The target is a PLAT domain-containing protein from Tenacibaculum, possibly just one domain of it: MKEYLIWILLFTTATSSAQEKVFLNSGKTFKIEKKYYVNEIILNSDSTFIQRYYEFREKNGIESYKNSVPEIESNGTYSKSGKYYLFDQKSPNDFVNDYFKLTENKLIYLYCREGKWRKGARFKLKSE

The starting binder is a 112-residue nanobody: EVQLVESGGGLVQAGGSLRLSCVASGIRISKHAMAWYRQPPGNERDWVATIVKGEIEYADSVKGRFTVSRDNAKNTLYLQMNSLEPEDTATYYCWDLNKEIWGQGTLVTVSS

Backbone model:
Amino acid sequence: MKEYLIWILLFTTATSSAQEKVFLNSGKTFKIEKKYYVNEIILNSDSTFIQRYYEFREKNGIESYKNSVPEIESNGTYSKSGKYYLFDQKSPNDFVNDYFKLTENKLIYLYCREGKWRKGARFKLKSE
Amino acid sequence: EVQLVESGGGLVQAGGSLRLSCVASGIRISKHAMAWYRQPPGNERDWVATIVKGEIEYADSVKGRFTVSRDNAKNTLYLQMNSLEPEDTATYYCWDLNKEIWGQGTLVTVSS
């Protein structure tokens, strides 16, 4: 009886401390050989993030992307910077922007052009 | 509270150089998108340059003559202005794109 309660509390504590939000951007590549992609951003409650980029020959790969090995994987931290958020990558790549905006259900990449913020790629919150 | 304080302006002859500084407090400039703007007498503010995590963009009118840099330890943004022309005469402002806050400005006058 007590052992079940201890295990339940430890298990519950571990899951609650690793709260995450998963955002997806997917579509077709613009390469000569047409492919499909998923770019996955995972924001953790401890201010860390993980990014994974996947490519597929077939469109059905998008639905089952988790069964595949990512082409590119990166990680780092994120923080709030005024009205916006900043990614701080351990090893920068072209699939993660420096700045982003969060809404209730979207992550929106930002870039700066001529001294102004512009919106880039949009990621939808994965419902779970 | 966030403050940006520009300095280094003054009178300079055409062809000369000046280095402007923008000292920040209340933020870490390495974490923000920062920009230089200028306001010529009687005109609107014009964008000069932007720095975002070491990526720098310049207005065409200053490209090749102006250089942005920053010293993260001093929390200071710099604008090195070379080959100055009379049309560079303006009050120069530091701008934090994230906080949307201006500095007080520093006047640069370029005489012919």
């Amino acid at each position: 009886m007590k052992e079940y309660l201890i295990w339940i509390l430890l298990f519950t504590t571990a899951t609650s401390s690793a709260q995450e939000k998963v955002f997806l951007n997917s579509g077709k590549t613009f390469k000569i050989e047409k492919k499909y992609y998923v770019n996955e951003i995972i924001l953790n409650s401890d201010s860390t993030f993980i990014q994974r980029y996947y490519e597929f020959r077939e469109k059905n790969g998008i639905e089952s992307y988790k069964n595949s090995v990512p082409e590119i994987e990166s990680n780092g931290t994120y923080s709030k910077s005024g009205k916006y958020y900043l990614f701080d990558q351990k090893s920068p790549n072209d699939f993660v922007n420096d700045y982003f905006k969060l809404t209730e259900n979207k992550l929106i990449y930002l870039y700066c052009r001529e001294g102004k913020w512009r919106k880039g790629a949009r990621f939808k919150l994965k419902s779970e | 509270e966030v403050q940006l304080v520009e300095s280094g302006g003054g009178l300079v002859q055409a062809g000369g150089s000046l280095r402007l500084s923008c000292v920040a407090s209340g933020i870490r400039i390495s974490k923000h998108a920062m920009a230089w703007y200028r306001q010529p007498p009687g005109n609107e503010r014009d964008w000069v340059a932007t720095i975002v995590k070491g990526e720098i963009e310049y207005a065409d009118s200053v490209k090749g003559r102006f250089t942005v840099s920053r010293d993260n330890a001093k929390n200071t943004l710099y604008l090195q202005m070379n080959s100055l022309e009379p049309e560079d005469t303006a009050t120069y402002y530091c701008w934090d794109l994230n906080k949307e806050i201006w500095g007080q400005g520093t006047l640069v006058t370029v005489s012919s």

The site lies on target strands carrying Ser79, Ser81, Leu86, Asp88, Tyr99, Cys112 and Trp117, and on loops carrying Lys83, Asp98, Glu114 and Gly115. The nanobody, numbered sequentially along its chain, meets it with all three CDR loops and with framework residues Tyr37 and Trp47.

Every structure and outcome here is computed, and no affinity has been measured. Each round edits the binder and compares the result with the incumbent, the best design so far.

Round 1 tries Glu57→Pro/Leu97→Gln, for a large predicted loss. In CDR2, Glu57 had a salt bridge to target Arg113 and a hydrogen bond to the Glu114 backbone. In CDR3, Leu97 rested against target Gly115 and Trp117. Proline removes a charge and glutamine makes a greasy contact polar, so either could hurt, but the variant has no reliable pose to inspect.

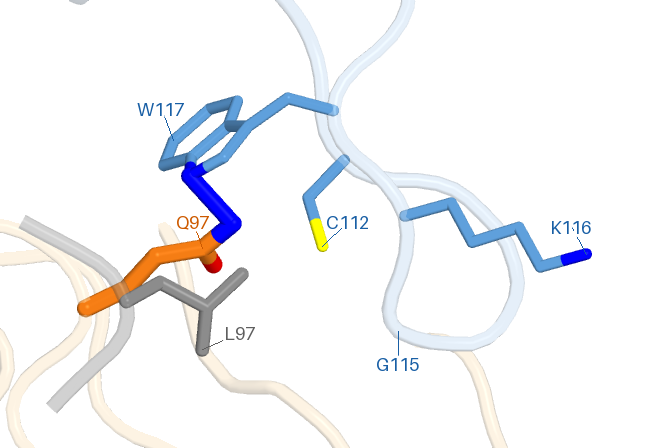
Leu97→Gln beside target Gly115 and Trp117, with the old side chain gray, the new one orange and target residues blue. Throughout, dashed lines are the polar contacts of just the one model drawn; the text follows the consensus of the predictions, so the two can differ.

Round 2, Val52→Asp/Lys53→Asp/Leu97→Pro/Glu100→Ile, also brings a large predicted loss. CDR2's Val52 lay against target Tyr99 and Cys112, while binder Lys53 and Glu100 paired with target Asp98 and Lys83. The model cannot place this variant confidently. Two new carboxylates near Asp98 probably repel it, though four edits leave the blame shared.

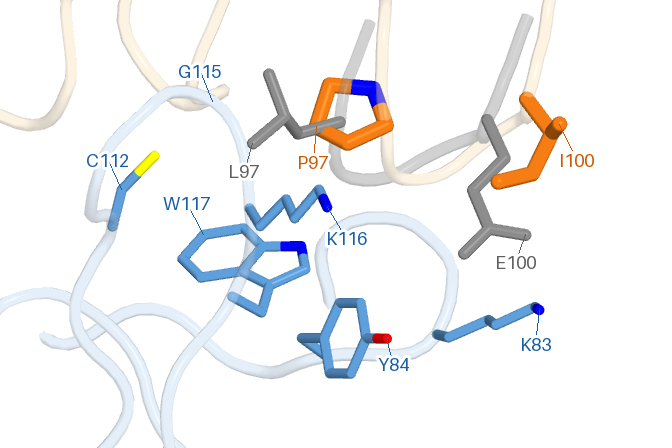
Glu100→Ile and Leu97→Pro, overlaid on the incumbent's pose near target Lys83 and Trp117.

With Glu57→His/Asn98→Trp, round 3 gives a steep predicted loss. CDR3's Asn98 had hydrogen-bonded to target Ser81, a job a bulky indole is unlikely to copy, and histidine lacks Glu57's negative charge. No dependable pose emerges to separate the two effects.

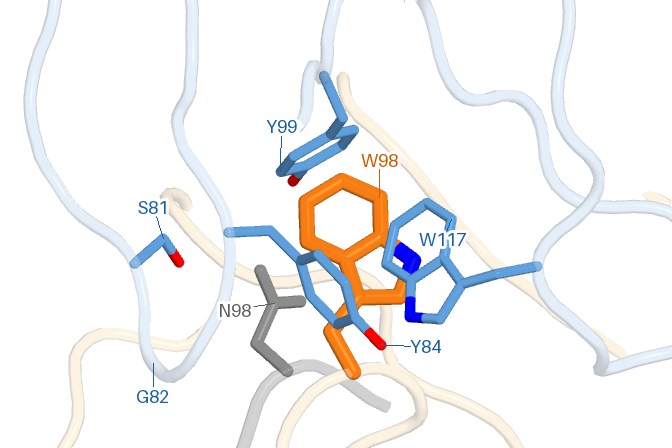
Asn98→Trp, overlaid on the incumbent's pose near target Ser81 and Tyr84.

Round 4 makes Lys31→Arg/Lys53→Arg/Gly54→Arg/Glu55→Asn, a predicted gain that becomes the incumbent. In CDR1, Arg31 keeps the lysine's contacts and adds a hydrogen bond to target Ser79 and a salt bridge to Asp88. Binder Arg53 still pairs with target Asp98, and now also reaches Asp88, Leu86 and the Phe87 backbone. Arginine's broad guanidinium can serve several partners at once, which plausibly suits this acidic patch. Binder positions 54 and 55 make no steady contact, and no single edit can claim the gain.

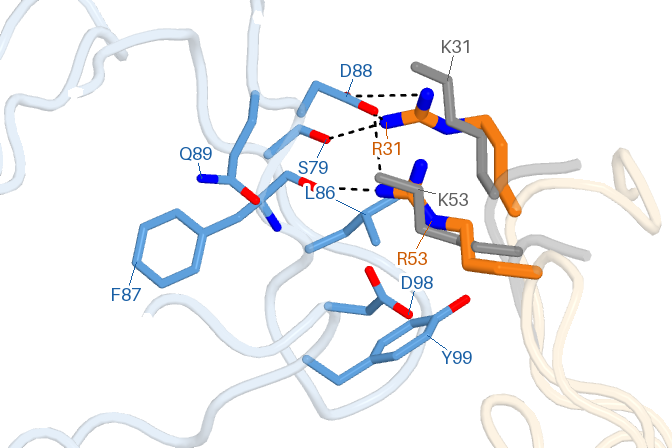
Lys31→Arg and Lys53→Arg with target Ser79, Asp88 and Asp98.

In round 5, Ala33→Val/Glu57→Ile produces a large predicted loss. CDR1's Ala33 sat against target Trp117, where valine may be too big, and isoleucine cannot make Glu57's side-chain hydrogen bond. Without a trustworthy pose, both remain guesses.

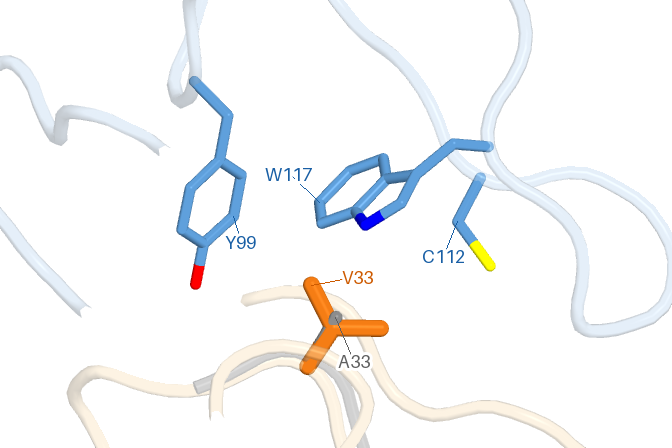
Ala33→Val among target Tyr99, Cys112 and Trp117.

Round 6 tests Leu97→Ile alone, and the result is a predicted loss. Isoleucine still touches target Gly115 and Trp117 and picks up Cys112, but gives up Lys116 and the backbone hydrogen bond to Trp117. Binder Arg31 also loses its salt bridge to target Asp88. The two side chains are isomers, so shape seems to matter: isoleucine branches closer to the backbone.

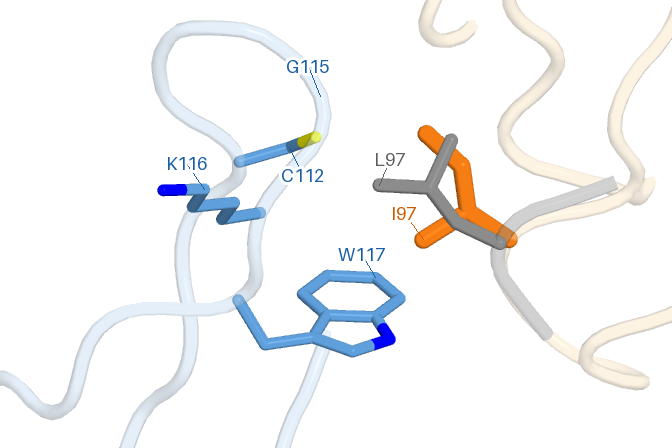
Leu97→Ile with target Cys112, Gly115, Lys116 and Trp117.

Met34→Leu/Val52→Ala, in round 7, earns a large predicted gain and is carried forward. Neither residue at CDR1 position 34 has a steady target contact. Ala52 keeps valine's contact with target Tyr99 but drops Cys112, and the backbone of neighboring Arg53 gains a hydrogen bond to that tyrosine. A smaller side chain may let CDR2 settle closer, although Leu34 could be helping from within the fold.

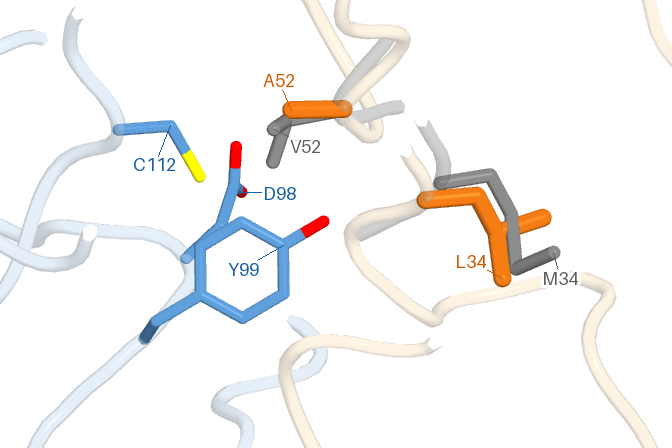
Val52→Ala and Met34→Leu, with target Asp98, Tyr99 and Cys112.

Round 8 combines Ala33→Gly/Arg54→Thr/Leu97→Ile/Asn98→Gln and suffers a large predicted loss, with no credible pose. In the incumbent, Arg54 now bonds to target Asp98 and the Val96 backbone, Ala33 touches target Tyr99 and Trp117, and Asn98 only grazes the surface. Removing that charge and that methyl group probably compounds the cost already seen for Ile97.

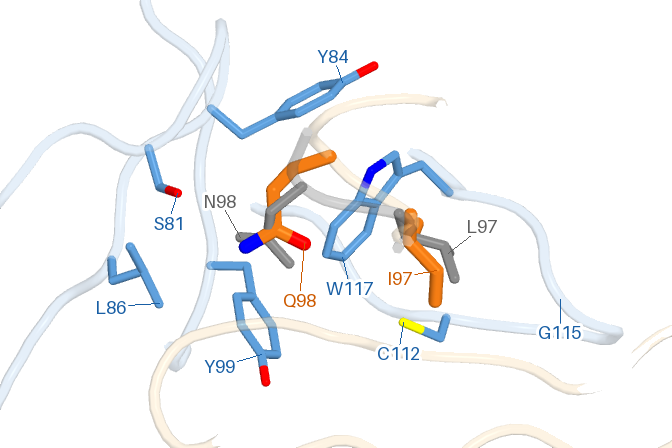
Leu97→Ile and Asn98→Gln, overlaid on the incumbent's pose near target Ser81 and Trp117.

Round 9, Ile56→Leu, leaves the prediction essentially unchanged, so the incumbent stays. This CDR2 position has no steady target contact with either residue, which may be why a swap of isomers passes here when it was costly at binder position 97.

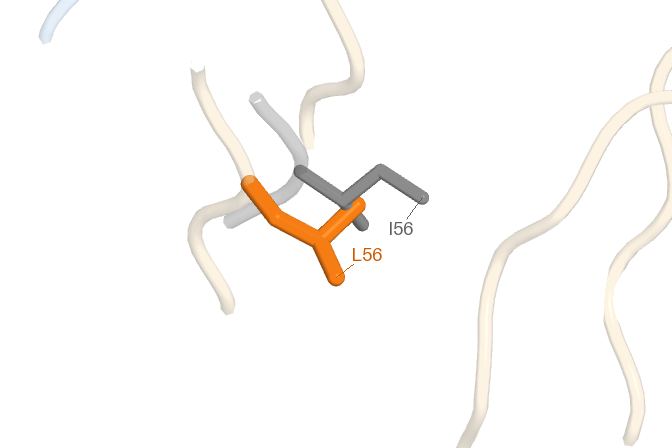
Ile56→Leu, with no target residue near enough to draw.

For round 10, Arg31→Ala/Arg54→Asn yields a predicted loss. Ala31 retains the backbone hydrogen bond to target Tyr99, which needs no particular side chain, but cannot reach Ser79 or Asp88. Asn54 lets go of target Val96 and Asp98, and binder Arg53 loses its bridge to Asp88. Together these changes suggest that the acidic patch rewards long, positive side chains.

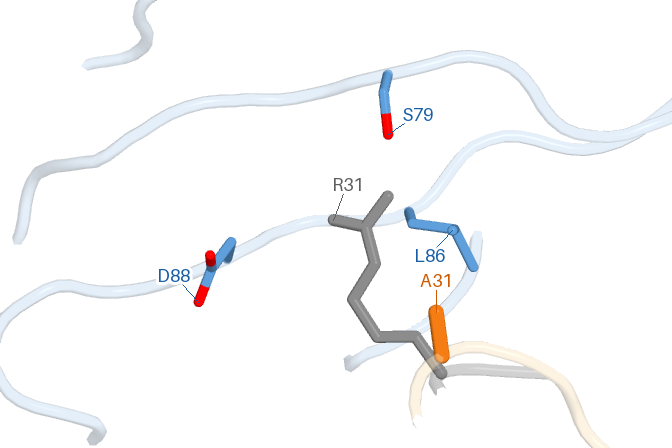
Arg31→Ala with target Ser79, Leu86 and Asp88.

A large predicted loss follows Arg54→Tyr/Glu100→Gln in round 11. Tyr54 lies against target Asp98 without the salt bridge. Gln100 only brushes target Lys83 and Tyr84, where glutamate made a salt bridge and a hydrogen bond. The pose shifts, and binder Arg53 loses its bridge to Asp88's fellow acid, target Asp98. Neutralizing two separate charged anchors is a likely cause.

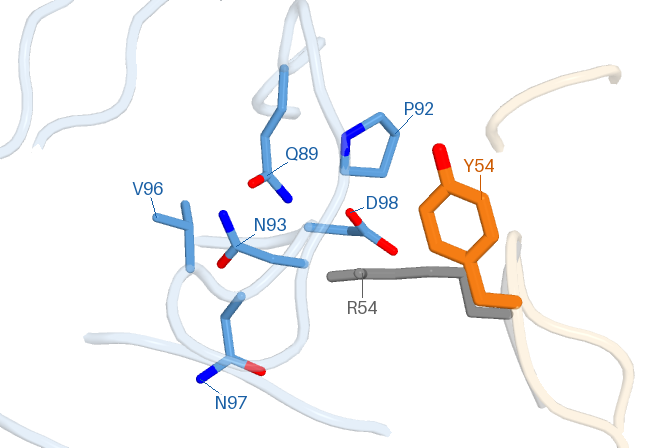
Arg54→Tyr near target Val96 and Asp98.

Round 12 introduces Ala33→Glu/Arg53→His/Leu97→Glu/Asn98→Ile, and the predicted loss is large. Two carboxylates replace nonpolar groups that lay against target Trp117, and histidine probably cannot span target Asp88 and Asp98 as arginine did. The docking is too uncertain to say which matters most.

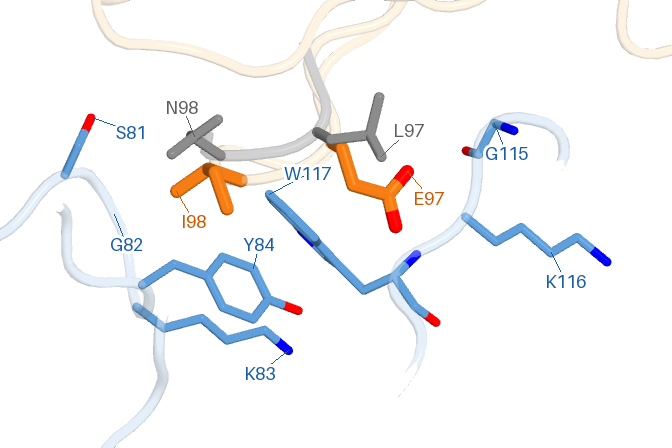
Asn98→Ile and Leu97→Glu, overlaid on the incumbent's pose near target Ser81 and Trp117.

Round 13, Leu97→Val, comes out as a predicted loss. Valine keeps the backbone hydrogen bond to target Trp117 and touches Cys112, yet misses Lys116, while binder Trp47 comes away from target Gly115. Isoleucine lost those same two contacts, so leucine's reach appears more important than the hydrogen bond alone.

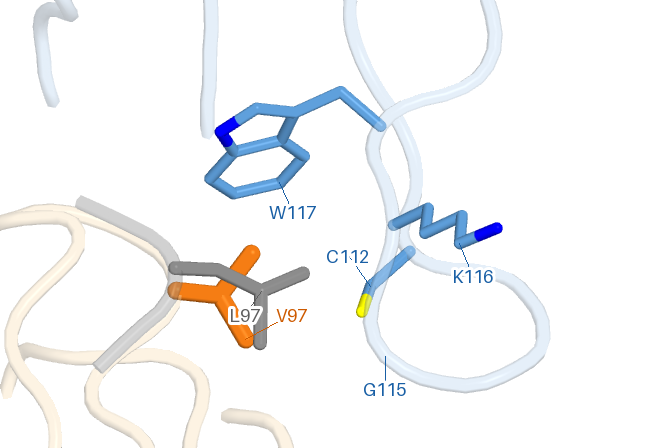
Leu97→Val with target Cys112, Gly115, Lys116 and Trp117.

Ile29→Val makes no real difference to the prediction in round 14 and is not kept. Neither side chain at this CDR1 position engages the target steadily, and only minor contacts move elsewhere.

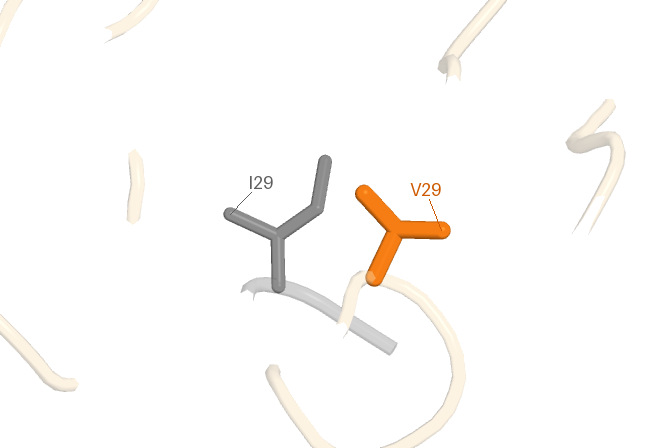
Ile29→Val, with no target residue within drawing range.

In round 15, Lys99→Glu delivers a predicted gain and a new incumbent. This CDR3 residue trades contact with target Ser81 for Gly82. Binder Arg31 regains its backbone bond to target Ser81, and both Arg31 and Arg53 settle against target Leu86, though Arg53 loses its bridge to Asp98. A negative charge may sit better near target Lys83, but Glu99 forms no salt bridge, so the contacts explain the gain only partly.

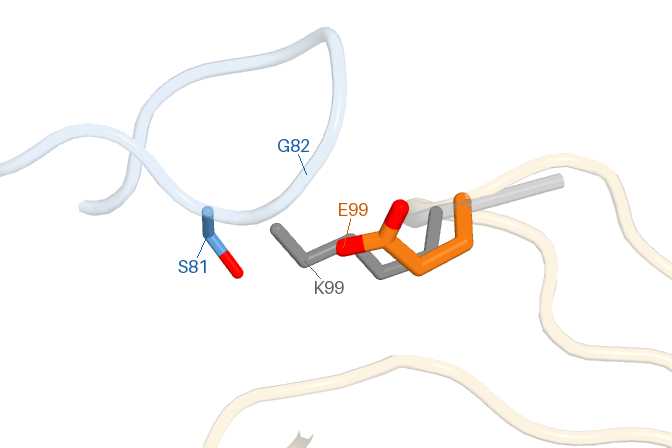
Lys99→Glu beside target Ser81 and Gly82.

Round 16 applies Glu57→Arg/Leu97→Pro, at a large predicted loss. Arg57 finds no steady partner, giving up the bond to the target's Glu114 backbone. Pro97 still touches target Gly115 and Trp117 but loses Cys112 and Lys116, and binder Tyr37 and Trp47 both release Gly115. The grip on this target loop seems to loosen, through either edit or both.

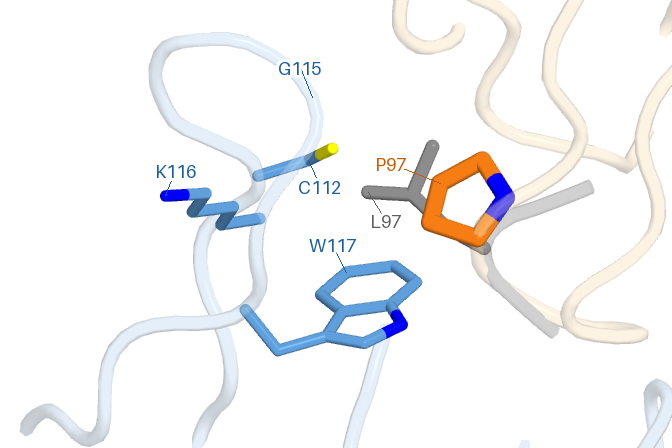
Leu97→Pro with target Cys112, Gly115, Lys116 and Trp117.

With Arg28→Ile, round 17 shows no appreciable predicted gain or loss, and the incumbent stands. Neither residue at this CDR1 position holds a target contact, consistent with its charge mattering little.

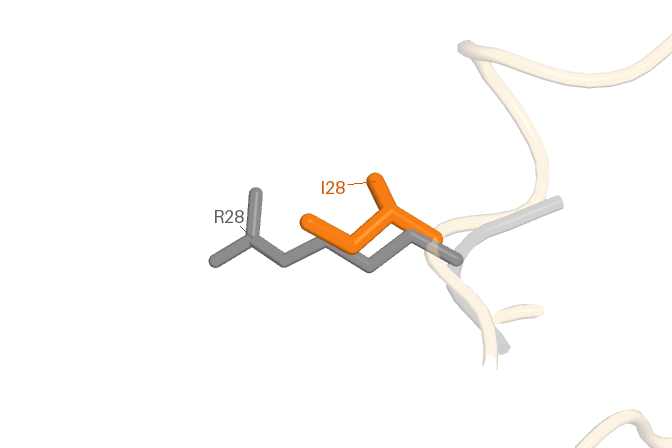
Arg28→Ile, with no target residue close enough to show.

The best design is the one from round 15, a large predicted gain over the start with a confidently modelled interface. It carries Lys31→Arg/Met34→Leu/Val52→Ala/Lys53→Arg/Gly54→Arg/Glu55→Asn/Lys99→Glu: EVQLVESGGGLVQAGGSLRLSCVASGIRISRHALAWYRQPPGNERDWVATIARRNIEYADSVKGRFTVSRDNAKNTLYLQMNSLEPEDTATYYCWDLNEEIWGQGTLVTVSS

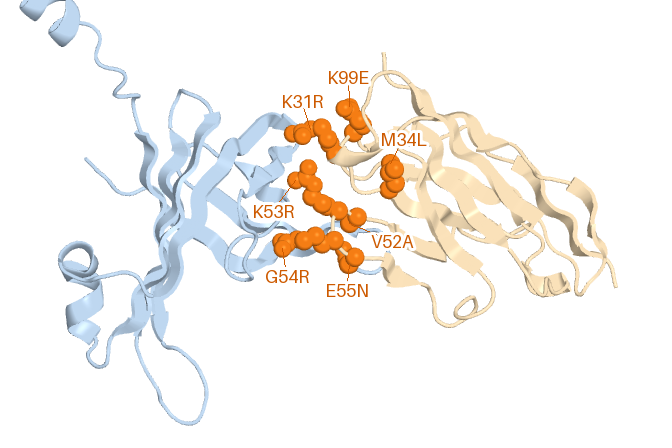
The final complex, with the target pale blue, the binder pale orange and side chains that differ from the start as orange spheres.

The predictions favor a binder that matches three parts of this site. Target Asp88 and Asp98 suit arginines at binder positions 31, 53 and 54. The target's Lys83 loop suits an acidic CDR3, with Glu100 making the salt bridge, Glu99 alongside and Asn98 bonding to target Ser81. The surface from target Cys112 to Trp117 suits binder Leu97 and a small Ala33, supported by Tyr37, Trp47 and Glu57. Binder Ala52 with Leu34 is favored as a pair, while positions 28, 29 and 56 tolerated the swaps tried.

The clearest thing to avoid is replacing binder Leu97, even with isoleucine or valine. The predictions also disfavor removing the charged anchors or changing binder Ala33, Glu57 or Asn98, although that evidence comes entirely from combined edits.